The target was pullulanase-specific type II secretion system component B from Klebsiella pneumoniae.

Target sequence: MDSDTLPPLRYSAHVYASLPEKRSIVLNGKAWTEGDSPLPNLVVEQIQQDVTIFSFNGTTFTLAALEDWPGGKIDEEPKEE

Starting nanobody, numbered sequentially along the chain: QVQLVESGGGLVQAGGSLRLSCAASGRTDSITTMGWFRQAPGKERDIVAAISWDREWTYYADSVKGRFTISRDNAKNTVYLQMNSLKPEDTAVYYCNAQSLDREEGRMTISWGQGTQVTVSS

Here is the predicted structure of the unmutated complex.
Amino acid sequence: MDSDTLPPLRYSAHVYASLPEKRSIVLNGKAWTEGDSPLPNLVVEQIQQDVTIFSFNGTTFTLAALEDWPGGKIDEEPKEE
Amino acid sequence: QVQLVESGGGLVQAGGSLRLSCAASGRTDSITTMGWFRQAPGKERDIVAAISWDREWTYYADSVKGRFTISRDNAKNTVYLQMNSLKPEDTAVYYCNAQSLDREEGRMTISWGQGTQVTVSS
């Protein structure tokens, strides 16, 4: 797997709760909670009401609840570019 | 391919208010999310607030809920952060951030502004 390429994520369930330990999402058929790493270098940082915040290779990005990721690169551009 | 320019930072006393602006230019048609992060000296850059560009959601860090409001003006490609009831712990460099998705190329790109200093004195 290319270190810059995040494989597809099928984001099929999203459970929000006020208690962080009760929050979960389902990616590719498996449930994950905040702090989990569903794939190498991918971290579920925060599960919020309408969005999940991830990091991949140290780059923070978001997917709206139930928004599939089709696969591809996650790049961070320099400011001047 | 997205350029972001922040403005509105400054020095303010505790309890005061500031409004940050961030104008986006370049390939703005791919933007899905814009937001604000902040970084205090010696700390990691943390998310403060985010707003969807084409949907109806916002997000706020717990530390700013009820005090900060994020909003957008799609016609001007600009996002705003209204910061009220400022506290010394809000002191940081605030960075505008944009998330763009090119579905044809399968590429998500994260763009950053230069940052604007907010200093809250007690």

All structures and effects on binding described here were computational predictions, and none was measured.

The first candidate carried L101N in the binder's CDR3, where Leu101 lay against target Trp69. Compared with the starting design, its predicted binding was judged equivalent, and the replacement was not kept. Asn101 lost the tryptophan contact and only grazed target Glu67, while binder Thr33 gained a hydrogen bond to target Thr62. The leucine therefore seemed to contribute little that could not be made up elsewhere.

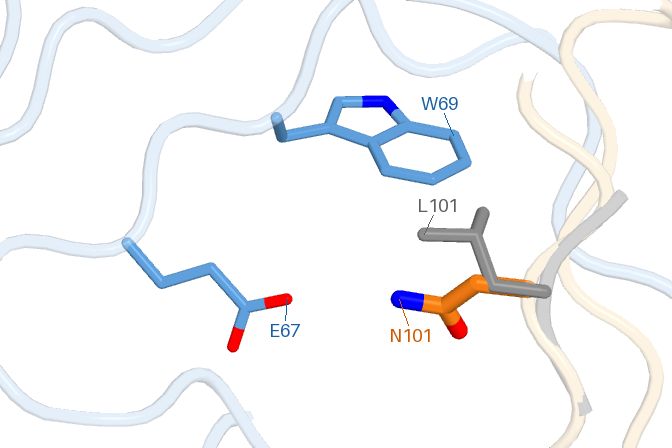
L101N beside target Glu67 and Trp69, with the old side chain in gray, the new one in orange and target residues in blue. Here and below, any dashes link polar atoms that lie close in one sampled model; the text goes by what most predictions agree on, which may be fewer bonds.

Y59K replaced a CDR2 tyrosine that hydrogen-bonded to target Gln46 and rested on Gln48, Val51 and Ile53. Predicted target engagement was greatly reduced, and the complex could not be modelled reliably. A flexible, charged lysine probably could not stand in for a ring that both covered hydrophobic side chains and offered a hydroxyl to a polar neighbor.

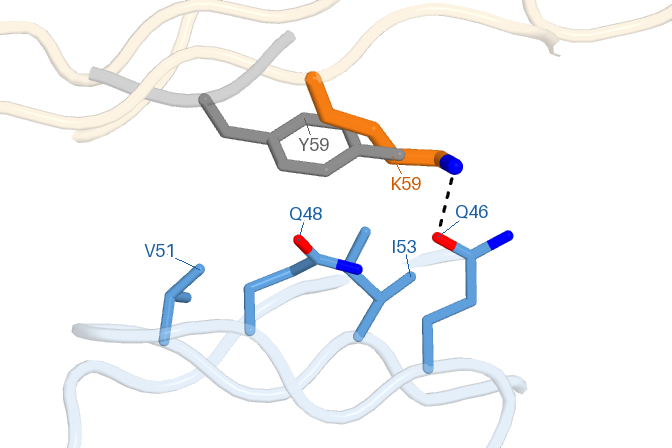
Y59K with target Gln46, Gln48, Val51 and Ile53.

E56S altered CDR2 Glu56, which had no persistent contact with the target. According to the prediction, it made the binder better at holding the target, and this candidate became the working design. Ser56 made no lasting contact either, so contacts did not explain the gain. Removing a negative charge may have eased the approach to an acidic target, whose Asp50 touched the neighboring binder Trp57.

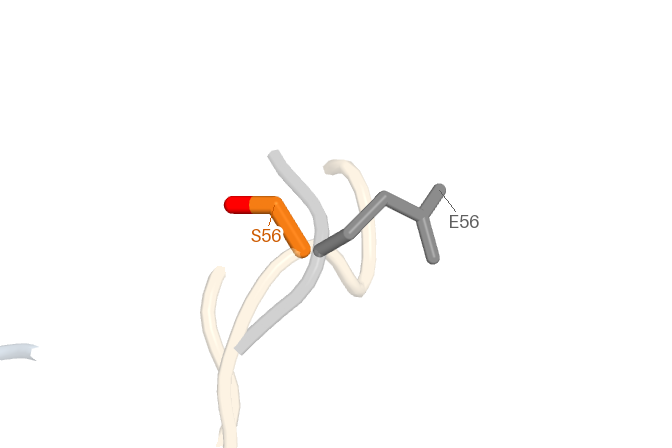
E56S, with no target residue near enough to be drawn.

R107W+T109S+I110M changed the CDR3 segment that ran alongside a target strand. Arg107 formed a salt bridge with target Asp75, and Thr109 touched Glu77. Ile110 contacted target Thr59 and Glu76, and its backbone hydrogen-bonded to Asp75 and Glu77. The combination was predicted to be very harmful to binding, and no dependable complex emerged. It removed a charge pair and two β-branched residues, which generally favor strands, but the loss could not be assigned to any one replacement.

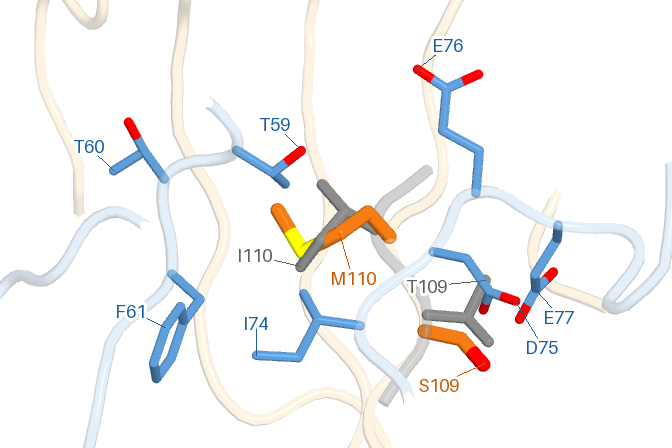
I110M and T109S with target Thr59 to Phe61 and Ile74 to Glu77.

T33N replaced a CDR1 threonine that lightly brushed target Thr62. It appeared detrimental to modelled binding and was set aside. Asn33 kept the same marginal contact, and binder Gln99 and Arg107 even gained contacts, so the interface offered no clear explanation. The larger amide may have been awkward to accommodate here.

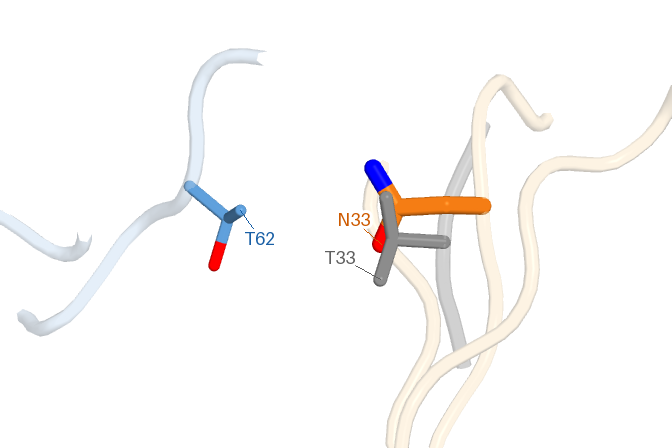
T33N beside target Thr62.

M108L changed a CDR3 methionine that lay against target Phe61 and Trp69 and shared backbone hydrogen bonds with Lys73 and Asp75. Against the working design, its predicted binding was judged better, and it was carried forward. Leu108 preserved these interactions and also reached target Ile74, while binder Arg107 settled against Asp75. The branched, less flexible leucine probably filled this hydrophobic pocket more snugly.

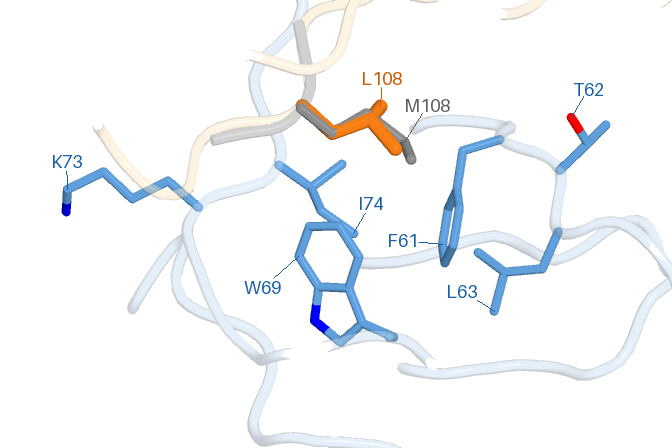
M108L among target Phe61, Thr62, Leu63, Trp69, Lys73 and Ile74.

G106L added a side chain in CDR3, where Gly106 met the target only through backbone hydrogen bonding with Lys73. Predicted engagement improved, and the candidate became the working design. Leu106 retained the backbone pairing and leaned on target Pro70. Covering the nonpolar proline ring may have helped, as may the stiffening of a loop that had lost a glycine.

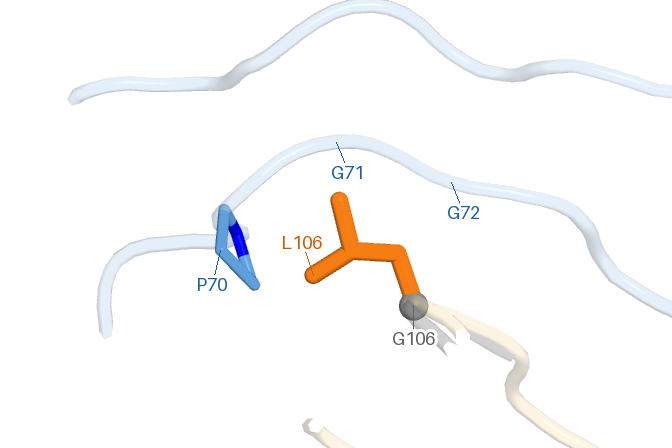
G106L beside target Pro70, Gly71 and Gly72.

I110M was next introduced alone. Binder Ile110 now touched target Thr59, Phe61 and Glu76, and its backbone paired with Asp75 and Glu77. According to the prediction, the replacement made the binder far worse at holding the target. Met110 kept every contact and added target Thr60, so no missing interaction accounted for the drop. The compact, β-branched shape of isoleucine may have fitted the site and steadied the strand in a way that hydrophobicity alone could not.

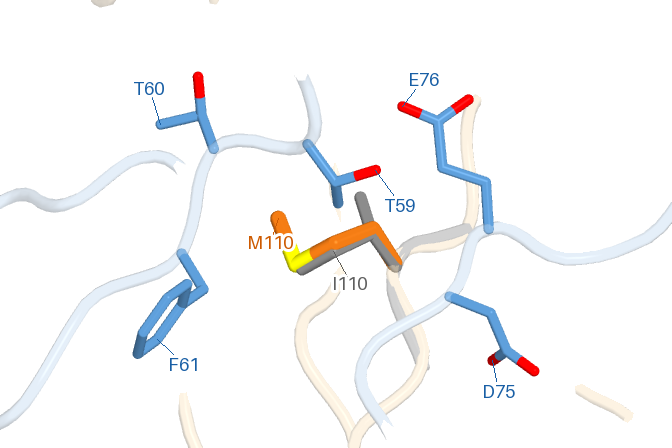
I110M with target Thr59, Thr60, Phe61, Asp75 and Glu76.

L101I exchanged the CDR3 leucine resting on target Trp69 for its isomer. For predicted binding it was inconsequential, and the working design was unchanged. Ile101 only skimmed the tryptophan, and binder Gln99 lost contact with target Phe61, while binder Gln1 gained a hydrogen bond to Glu77. As with asparagine, loosening the Trp69 contact cost little, suggesting a tolerant position.

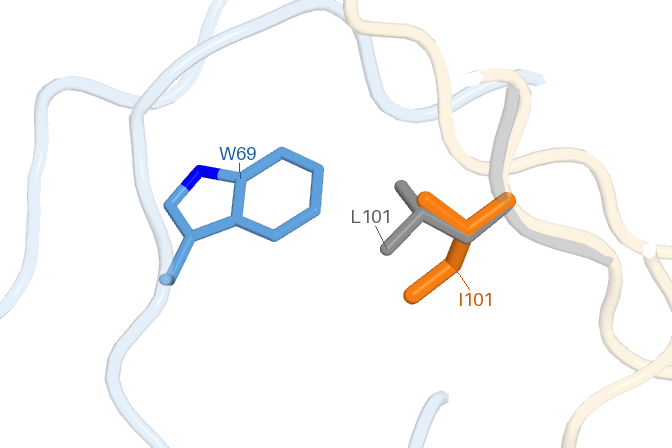
L101I beside target Trp69.

S111Y enlarged a serine at the end of CDR3 that was in marginal contact with target Glu77. It appeared inconsequential for modelled binding and was not retained. Tyr111 lay more fully against Glu77, and binder Thr109 gained contact with Asp75. Covering a charged, probably solvent-exposed side chain seemed to bring little benefit.

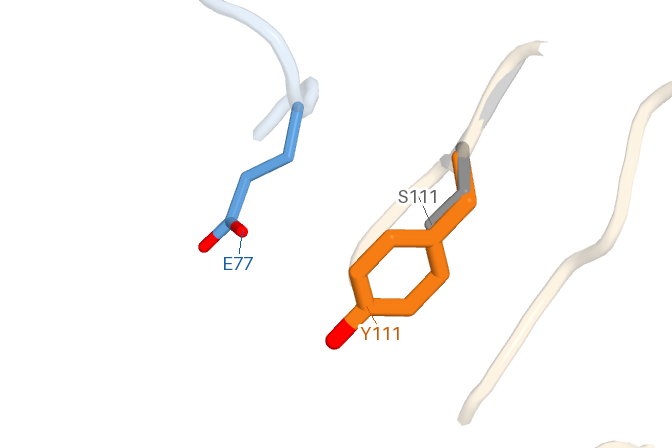
S111Y beside target Glu77.

L108I replaced the binder leucine that sat among target Phe61, Trp69 and Ile74 and paired through its backbone with Lys73 and Asp75. When compared with the working design, its predicted binding was judged worse. Ile108 kept the same partners, but binder Arg107 came close to the like-charged target Lys73. Since methionine had also trailed leucine, the pocket seemed sensitive to shape, perhaps preferring a branch farther from the backbone.

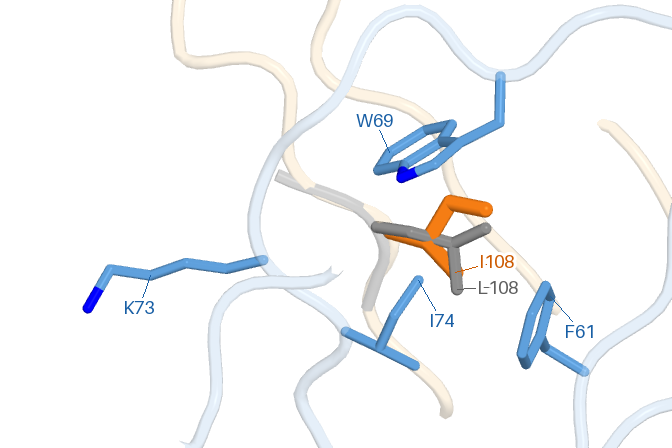
L108I with target Phe61, Trp69, Lys73 and Ile74.

L101K+R107Y+I110T altered three CDR3 residues. Leu101 touched target Trp69, Arg107 lay along Lys73 and formed the salt bridge to Asp75, and Ile110 contacted Thr59, Phe61 and Glu76 while maintaining its backbone bonds. Predicted engagement was sharply reduced, with no trustworthy binding arrangement. Losing the charge pair and placing a smaller, polar residue at position 110 were both plausible causes, but this candidate did not separate the effects.

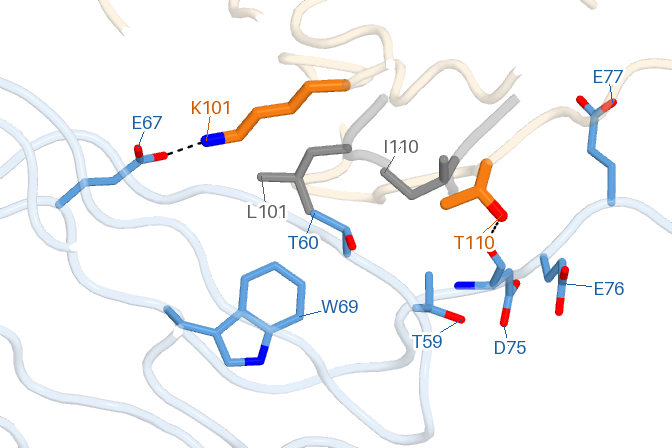
I110T and L101K with target Thr59, Thr60, Glu67, Trp69 and Asp75 to Glu77.

I110K placed a charge where binder Ile110 met target Thr59, Phe61 and Glu76. The prediction was that it made the binder much worse at holding the target. Lys110 kept the backbone pairing and the Glu76 contact and hydrogen-bonded to the backbone of target Thr60, but it no longer touched Thr59 or Phe61. A new salt bridge between binder Arg103 and target Glu67 did not compensate. Despite the acidic residues nearby, the site appeared to need a compact nonpolar side chain.

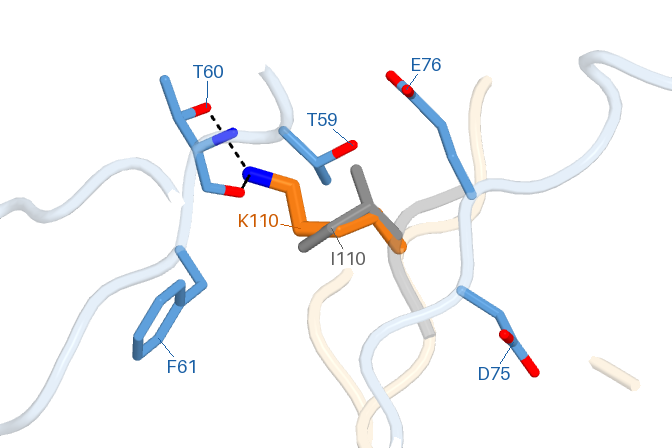
I110K with target Thr59, Thr60, Phe61, Asp75 and Glu76.

S52G+R55G+L101Y combined replacements at CDR2 Ser52 and Arg55, neither then in steady contact with the target, with one at CDR3 Leu101, which touched target Trp69. For predicted binding, the set was inconsequential, and it was not adopted. Tyr101 spanned target Trp69 and Pro70 and hydrogen-bonded to the backbone of Gly71, while the glycines made no lasting contacts. Either the added interactions were worth little, or greater flexibility in CDR2 offset them.

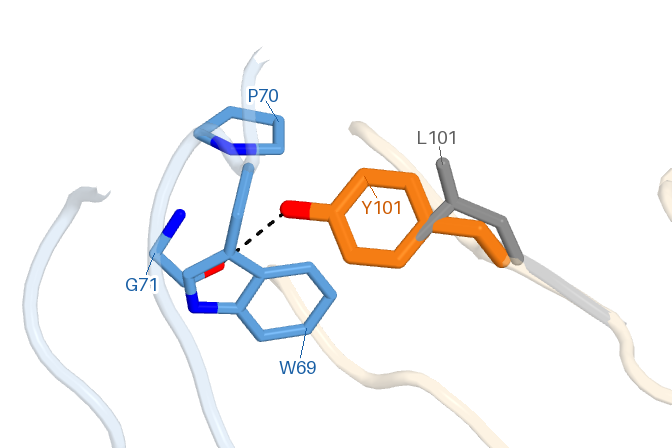
L101Y with target Trp69, Pro70 and Gly71.

R107N removed the CDR3 arginine that lay along target Lys73 and formed a salt bridge with Asp75. It appeared strongly detrimental to modelled binding. Asn107 still hydrogen-bonded to Asp75 but lost the charge pairing and the Lys73 contact. A short, neutral side chain was apparently a poor substitute for a long, positive one, consistent with the losses in both combinations that had replaced this arginine.

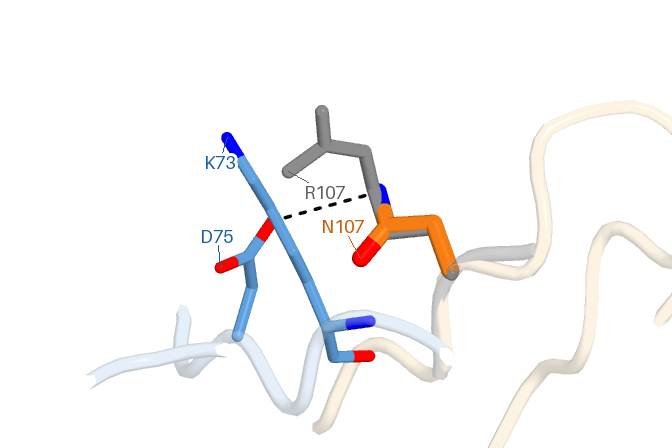
R107N with target Lys73 and Asp75.

S30L+L101Y+E104G changed CDR1 Ser30 and CDR3 Glu104, both without persistent target contacts, together with Leu101 beside target Trp69. Its predicted binding was judged better than that of the working design, and all three replacements were carried forward. Tyr101 again covered target Trp69 and Pro70 and bonded to the Gly71 backbone, while Leu30 and Gly104 made no steady contact. The tyrosine may have contributed, as may the removal of another negative charge, but neither effect was isolated.

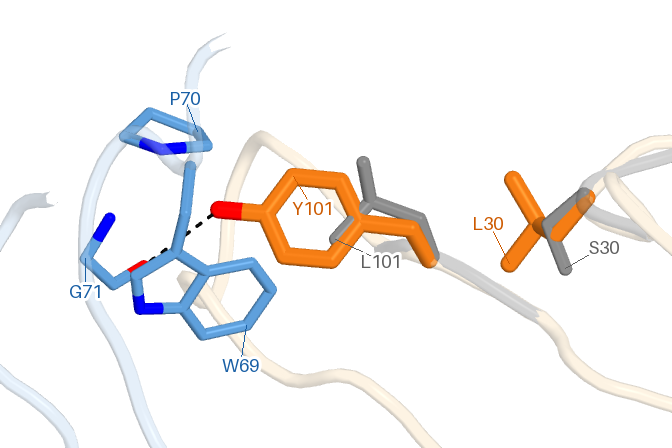
L101Y and S30L, with target Trp69, Pro70 and Gly71.

T33N+R103T+L108K involved CDR1 Thr33, now hydrogen-bonded to target Thr62, and CDR3 Arg103 and Leu108. Arg103 had no stable partner, whereas Leu108 occupied the pocket formed by target Phe61, Trp69 and Ile74. Predicted engagement fell steeply, and the binder could not be placed with confidence. Forcing a charge into a hydrophobic pocket was a likely cause, although T33N had been unfavorable alone and may have shared responsibility.

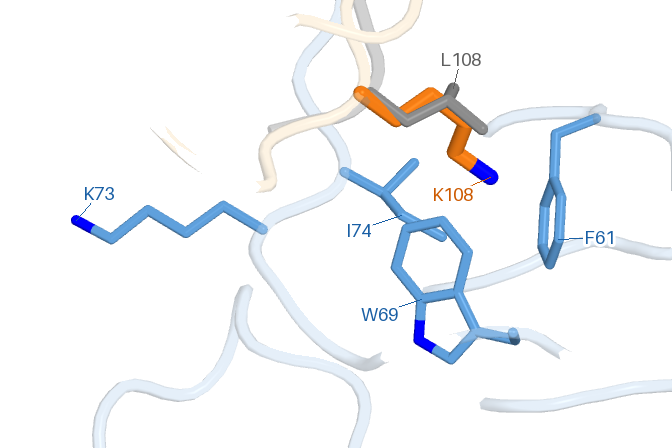
L108K, overlaid on the working design's pose, with target Phe61, Trp69, Lys73 and Ile74.

T33A removed the CDR1 hydroxyl that hydrogen-bonded to target Thr62. According to the prediction, the binder was no better or worse at holding the target, and Thr33 was kept. Ala33 only grazed Thr62, but binder Trp57 gained contacts with target Thr62 and Ala64, and binder Tyr59 with Gln46. The hydrogen bond seemed dispensable, and the contrast with asparagine suggested that small size mattered more.

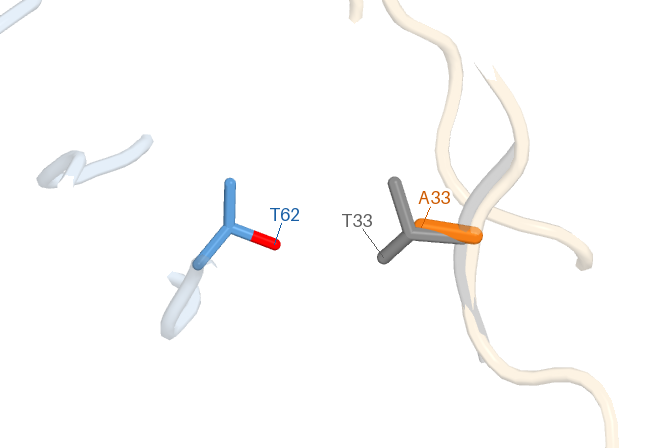
T33A beside target Thr62.

R103L replaced a CDR3 arginine that lacked a persistent target contact. For predicted binding, it was inconsequential and was not kept. Leu103 reached target Pro70, but binder Tyr101 already touched that residue, which may have left little to gain.

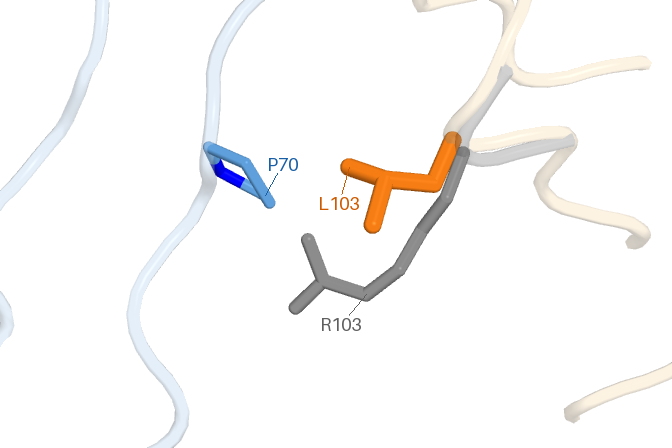
R103L beside target Pro70.

The best design overall carried S30L+E56S+L101Y+E104G+G106L+M108L. It was predicted to bind far better than the starting nanobody, with a confidently modelled interface.

Final sequence: QVQLVESGGGLVQAGGSLRLSCAASGRTDLITTMGWFRQAPGKERDIVAAISWDRSWTYYADSVKGRFTISRDNAKNTVYLQMNSLKPEDTAVYYCNAQSYDRGELRLTISWGQGTQVTVSS

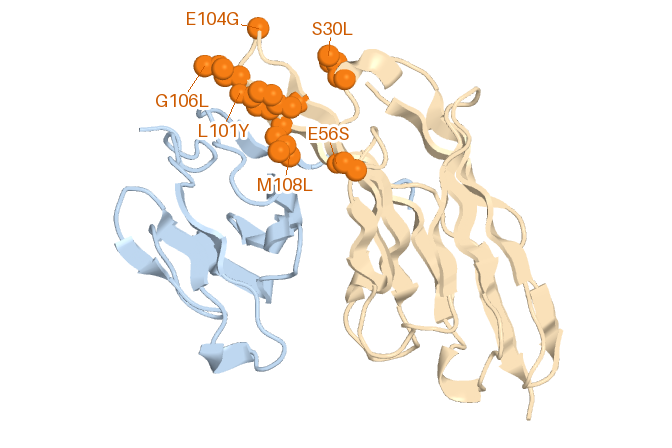
The final complex, with the target in pale blue, the binder in pale orange and side chains that differ from the start as orange spheres.

The predictions favored a binder whose CDR3 paired backbone to backbone with target Lys73, Asp75 and Glu77. Along this segment they preferred arginine at binder position 107 for the salt bridge to target Asp75, leucine at 108 for the pocket of Phe61, Trp69 and Ile74, and isoleucine at 110 against Thr59 and Glu76. Leucine was also preferred to glycine at 106, although its contact with target Pro70 did not persist in the final model. Outside CDR3, they favored keeping Tyr59 against target Gln46, Gln48 and Ile53, and a small residue at 33. Binder Phe37, Ile47, Trp57 and Gln99 supplied further contacts but were never varied.

Binder positions 101, 103 and 111 were more permissive, and added contacts there did not reliably improve predicted binding. Removing glutamates outside the direct interface accompanied gains, although only E56S was examined alone. The changes to avoid, by these predictions, were lysine at 59 or 110 and probably at 108, loss of the arginine at 107, and asparagine at 33. Even conservative hydrophobic exchanges, such as isoleucine at 108 or methionine at 110, were disfavored, suggesting that this target rewarded exact side-chain shape over additional contact.